Reading mutations in a minibinder for Avd

The target is Avd, a protein of bacterial diversity-generating retroelements: MSNKEIKIIPVLYDLILWYSPKISQYPKKFKYTIGDRITNSMLEILETVIEAKYSSDQKSDFLRKANLHLEKLRFLVRLSKDLQCISIKSFEYAANKINEIGRMIGGWEKYSRQKENGQKI

The starting design is a 90-residue minibinder: GFEEKYESLAKKSFKAAANVEKYLETNPDSKEAVDALNDLLEVIGARIDLMEEIKANGEDSENLEYYLSHLKKLKKAFEKAAERFAKALQ

The site is mostly helical. Binder helix 1 lies by target residues I6 to D14 and reaches K53, while helix 2 touches target Y13. Helix 3 runs from target S24 and K31, across I16, L17, L43 and L46, to I50 and Y54. Every structure and outcome here is a computed prediction, with no measured affinity behind it.

Is the E21Q, I44M variant worth synthesizing for tighter predicted binding? No, it probably binds far worse than the start. Binder E21 forms a salt bridge with target K53 and hydrogen bonds to the backbone of target I8 and I9. Neutral Q21 keeps only the bond to I9. Binder M44 still touches target Y13, although binder R47 loses its bond there. The lost charge pair is a plausible cause, but neither mutation is tested alone.

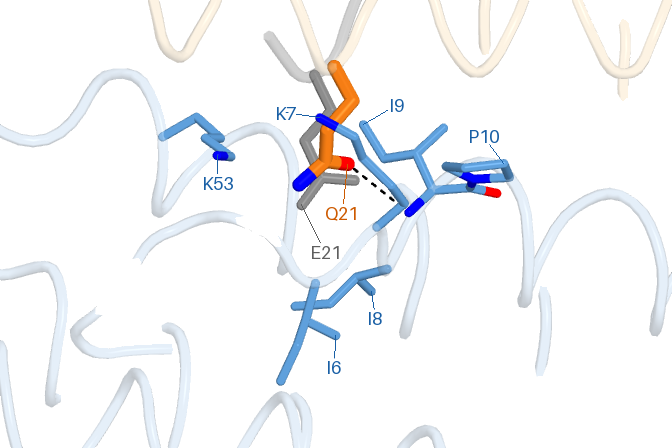
E21Q near target I8, I9 and K53, with the old side chain gray, the new one orange and target residues blue. The close-ups each come from a single predicted structure, whose polar contacts are dashed; the text follows the consensus of the predictions, so the two can differ.

What do Y66N and R84K mean for target engagement? Probably stronger engagement. On helix 3, bulky Y66 rests against target I23, S24 and K31, whereas N66 hydrogen bonds to target S24 and the backbone of S20. Binder K84 preserves the salt bridge to target E51. A small amide may suit the serine patch, though the two mutations share the credit. Both are carried forward.

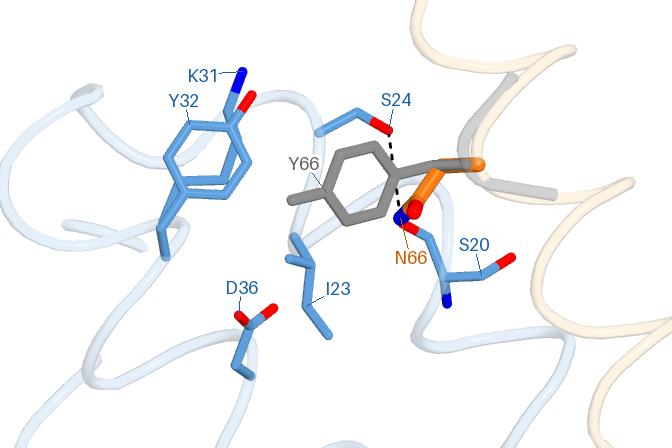
Y66N beside target S20, I23, S24 and K31.

Where does the E25K, P28W variant land relative to the best design so far? Far below it, by prediction. Binder E25 pairs with target K53, but K25 carries the same charge as that lysine and only grazes it. In the adjoining loop, W28 loses the proline's contact with target Y54, and binder D29 loses its hydrogen bond to that ring. Either disruption could contribute.

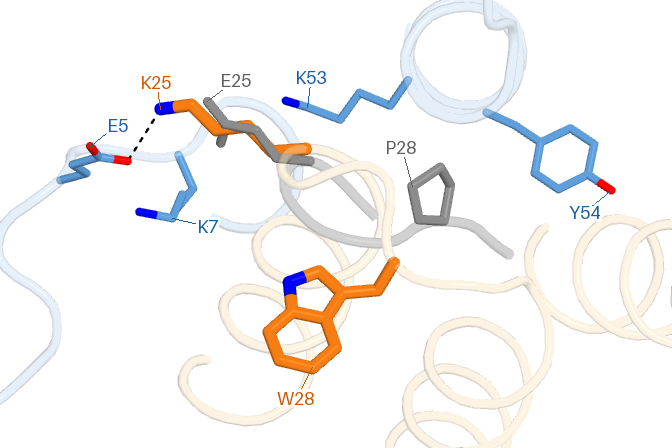
E25K and P28W with target E5, K7, K53 and Y54.

Where does the E7R, E25K, R47V, K84S variant stand in predicted binding? Far behind the best design so far. It cannot be placed reliably on the target, so its contacts are unknown. Binder E7 has no lasting contact to lose, but the other mutations remove side chains that bond to target K53, Y13 and E51. Giving up those polar links together may be too costly.

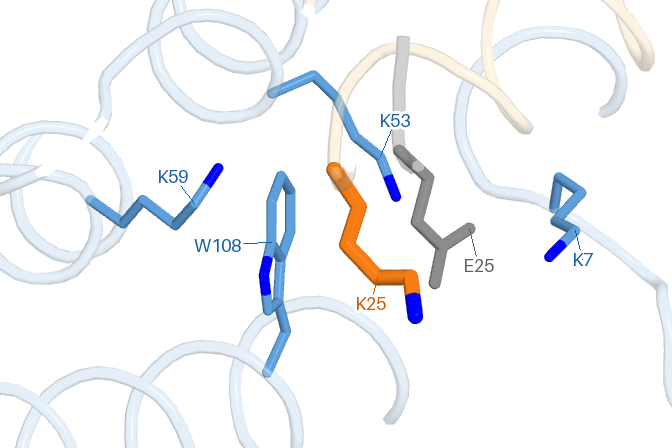
E25K near target K7 and K53, with the variant laid onto the earlier design's pose.

Would the A17L, L24I, D29I, E62R variant be worth making? No, it is predicted to bind far worse, and its placement is uncertain. Binder A17 sits against target P10, where leucine might be crowded, and L24 touches target K53. Isoleucine cannot make binder D29's hydrogen bond to target Y54, nor arginine binder E62's salt bridge to target K31. The individual costs cannot be separated.

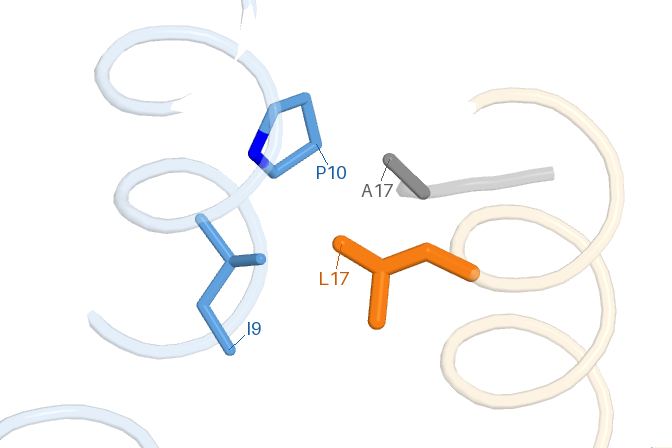
A17L beside target I9 and P10.

How are S13T and E21T expected to affect engagement? Probably much weaker engagement, in a different pose. Binder S13 hydrogen bonds to target Y13, whereas T13 ends up against target L43. Binder T21 leaves target I8, I9 and K53 for Y13 and L46. Threonine is short and uncharged, so, as with E21Q, the loss of a glutamate anchor may be to blame.

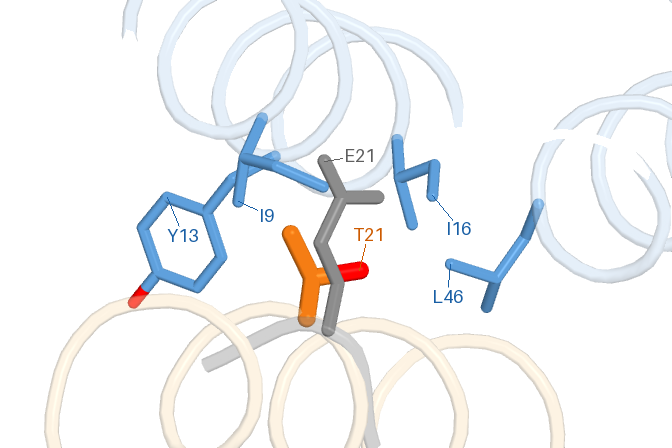
E21T with target I9, Y13, I16 and L46, the old binder laid onto the new pose.

Where does the E25K, I44T, R47T, F85M variant land? Its predicted binding is far below the best design so far, and no dependable arrangement emerges. The mutations reverse the charge facing target K53, shorten both helix 2 side chains that meet target Y13, and remove a ring lying against target I50 and Y54. Any of these could hurt.

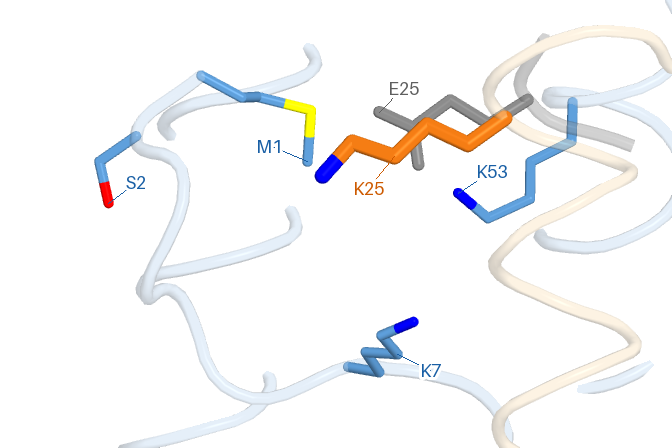
E25K with target M1, S2, K7 and K53.

How does the N63P, N66A, K73F, K84Y variant stand against the best design so far? Behind it in predicted binding. Binder P63 and A66 give up hydrogen bonds to target Q25, S20 and S24, and proline can also strain a helix. Binder F73 touches target T39 as well as L43, while Y84 trades the salt bridge with target E51 for contact with Y54. The added aromatic contacts apparently do not repay these losses.

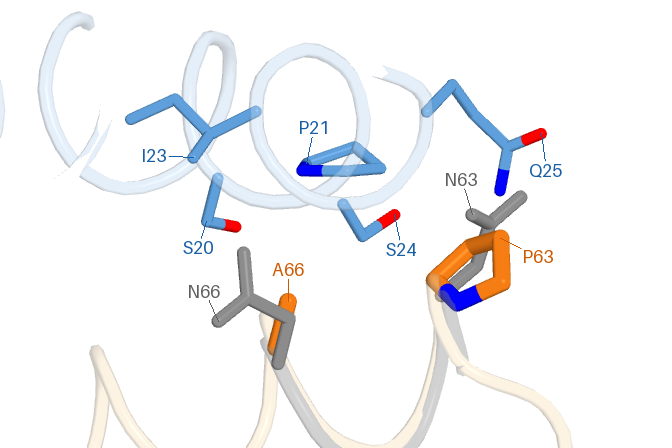
N63P and N66A near target S20, P21, S24 and Q25.

Is the A18N, E25A, E62R, Y67N variant worth synthesizing? No, it probably binds far worse. Binder N18 stays against target P10, and N67 exchanges contact with target L17 for hydrogen bonds to S20. However, A25 cannot form the salt bridge to target K53, and R62 puts a positive charge beside target K31. Losing the acidic partners of both lysines is a likely explanation.

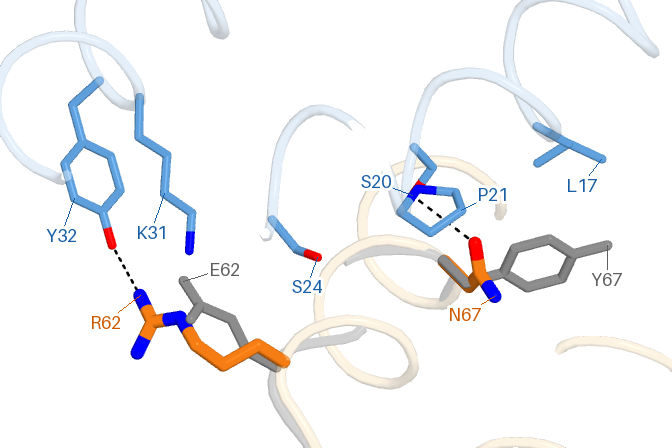
E62R and Y67N with target L17, S20, S24 and K31.

What follows for engagement from N66Y and H70E? Probably much weaker engagement. The restored binder Y66 spreads over target I23, S24, K31 and Y32 and bonds to D36, but the amide's bonds to target S20 and S24 go, as does binder E62's salt bridge. Binder E70 keeps histidine's hydrogen bond to target T39, yet loses I16 and sits near negatively charged D36. Repulsion there may add to the cost.

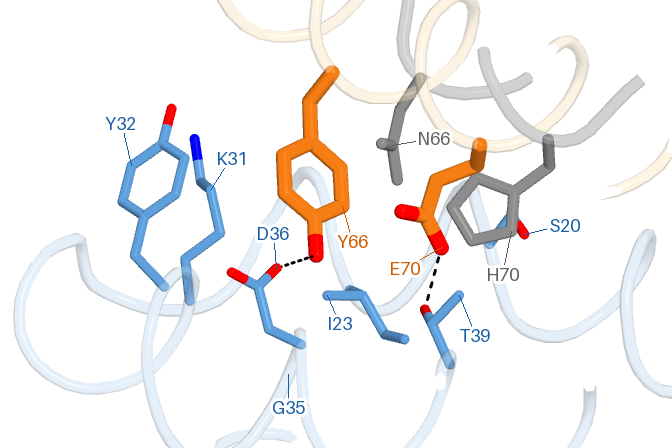
N66Y and H70E with target K31, Y32, D36 and T39.

Where does the N63A, Y67V, H70Q, A77I variant land relative to the best design so far? Above it, by prediction. Binder A63 keeps contact with target P21 but drops the bond to Q25, and V67 moves from target L17 to P21. Binder Q70 still lies against target I16, S20 and T39, without the hydrogen bond to T39. Where A77 meets only target E47, I77 also reaches L43 and L46. Better nonpolar packing may outweigh the lost bonds, though no mutation is isolated. All four are carried forward.

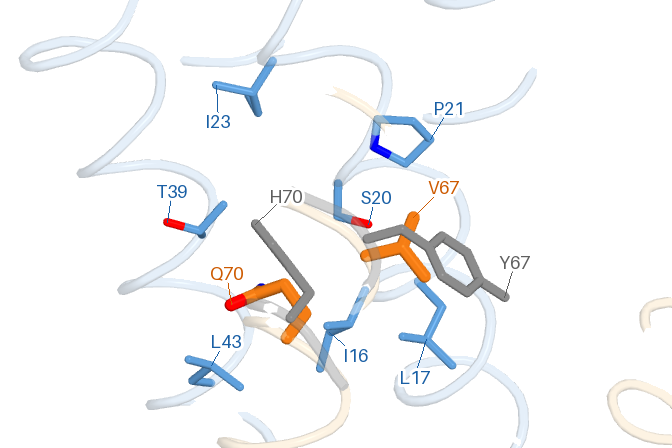
H70Q and Y67V among target I16, L17, S20, P21 and T39.

Where does the E62L, F78L variant stand in modelled binding? Behind the best design so far. Binder L62 loses the salt bridge and only brushes target S24 and K31. Binder F78 lies among target I9, L46 and I50, but the smaller L78 scarcely reaches I50. Leucine seems to supply neither the charge suited to one spot nor the bulk suited to the other.

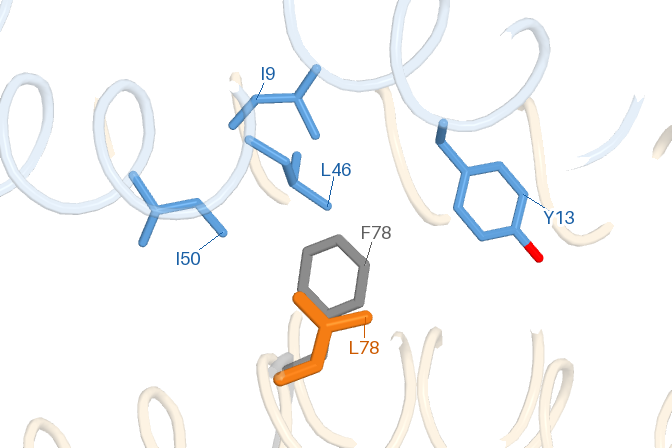
F78L beside target I9, Y13, L46 and I50.

Is the F14K, A18D variant worth making? Probably not; predicted binding is about unchanged. On helix 1, F14 touches target P10 and D14, while K14 leaves P10 and forms a salt bridge with D14. Binder D18 touches target P10, as alanine does. The new charge pair may just offset the lost packing, and neither mutation is kept.

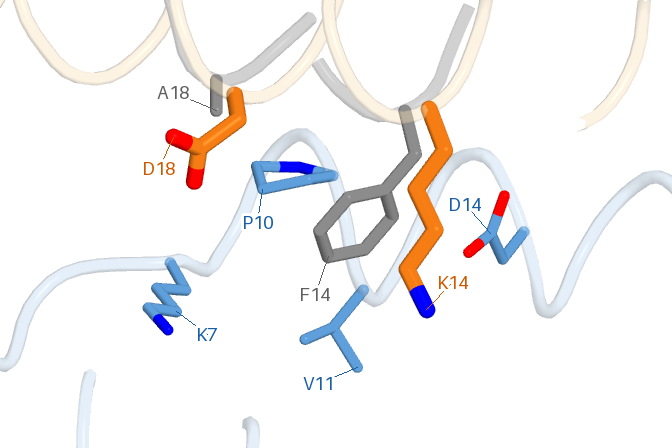
F14K and A18D near target K7, P10, V11 and D14.

What do E25K, A63N, V67Y and Q70E do to engagement? Probably weaken it greatly. Binder N63 bonds to target S24 and Q25, and Y67 returns to target L17; both residues belong to earlier best designs. Binder K25 loses the salt bridge to target K53, while E70 keeps target S20 but loses I16 and T39. The two charge changes are the likelier culprits, since each recurs in other poor variants.

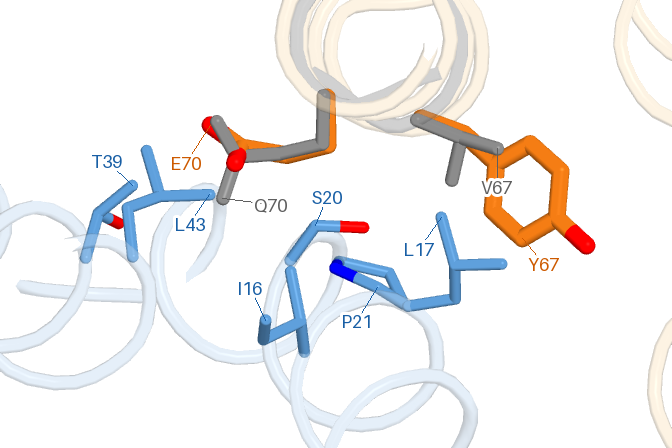
Q70E and V67Y with target I16, L17, S20, P21 and T39.

Where does the L24V, V67F variant land? About on par with the best design so far, by prediction. Binder V24 touches target K53 as leucine does, and F67 contacts target L17 in place of P21. Position 67 seems able to use either nonpolar neighbor. Neither mutation is kept.

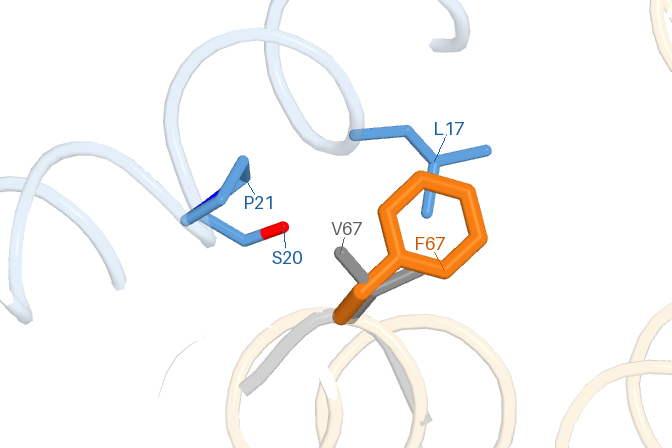
V67F near target L17, S20 and P21.

How does the F14K, I44A variant stand in predicted binding? Behind the best design so far. This time binder K14 forms no salt bridge and makes only faint contact with target P10 and D14. Binder A44 hardly reaches target Y13, which also loses its packing with binder S13 and its bond to R47, though it gains F78. Since F14K is tolerated alongside A18D, poorer support for target Y13 is a reasonable suspect.

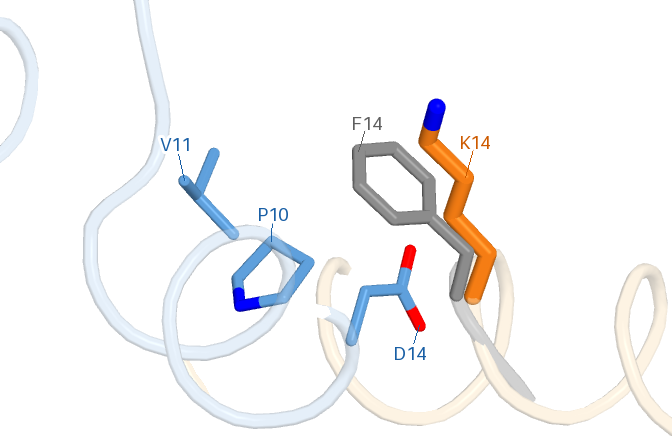
F14K beside target P10, V11 and D14.

Would the L24V, L74M variant be worth synthesizing? Probably not; predicted binding looks much the same. Binder V24 again keeps its contact with target K53. Like leucine, binder M74 meets target Y13, I16 and L17, but it exchanges L43 for L46, and binder K80 gains a salt bridge with target E47. Either nonpolar side chain appears to fit, and neither mutation is kept.

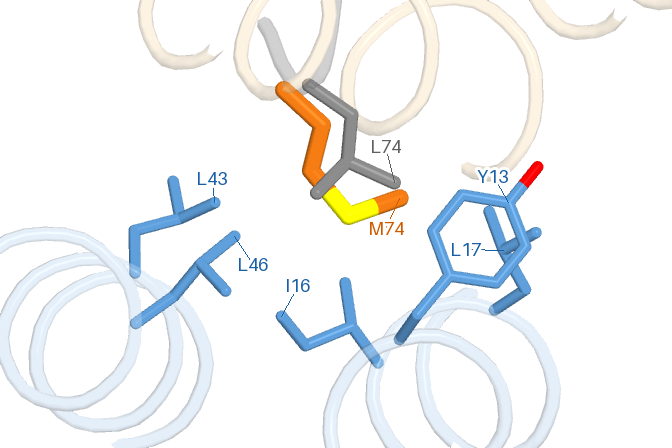
L74M among target Y13, I16, L17, L43 and L46.

The best design overall carries N63A, Y66N, Y67V, H70Q, A77I and R84K, all on helix 3. It is predicted to bind far better than the start, with a confidently modelled interface: GFEEKYESLAKKSFKAAANVEKYLETNPDSKEAVDALNDLLEVIGARIDLMEEIKANGEDSEALENVLSQLKKLKKIFEKAAEKFAKALQ

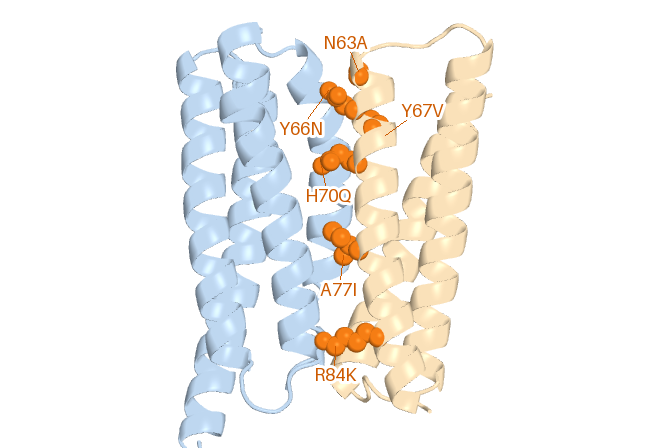
The final complex, with the target pale blue, the binder pale orange and side chains that differ from the start as orange spheres.

What does Avd want from a binder? Because the mutations come in groups, these preferences are inferences. The predictions favor glutamates at binder positions 21 and 25 facing target K53, with E21 also bonding to the target backbone. They favor another glutamate at 62 for target K31, and a positive side chain at 84 for target E51. Binder S13, I44 and R47 support target Y13.

Along helix 3, the predictions favor leucine or methionine at 74, isoleucine at 77 and phenylalanine at 78, covering the target's nonpolar strip from I9 and I16 to L43, L46 and I50. Near target S20 and P21, they favor alanine at 63, asparagine at 66, a nonpolar residue at 67 and neutral glutamine at 70. They argue against removing or reversing the charges that face the two target lysines, placing an acid at binder 70 near target D36, or shrinking binder residues 44 and 78.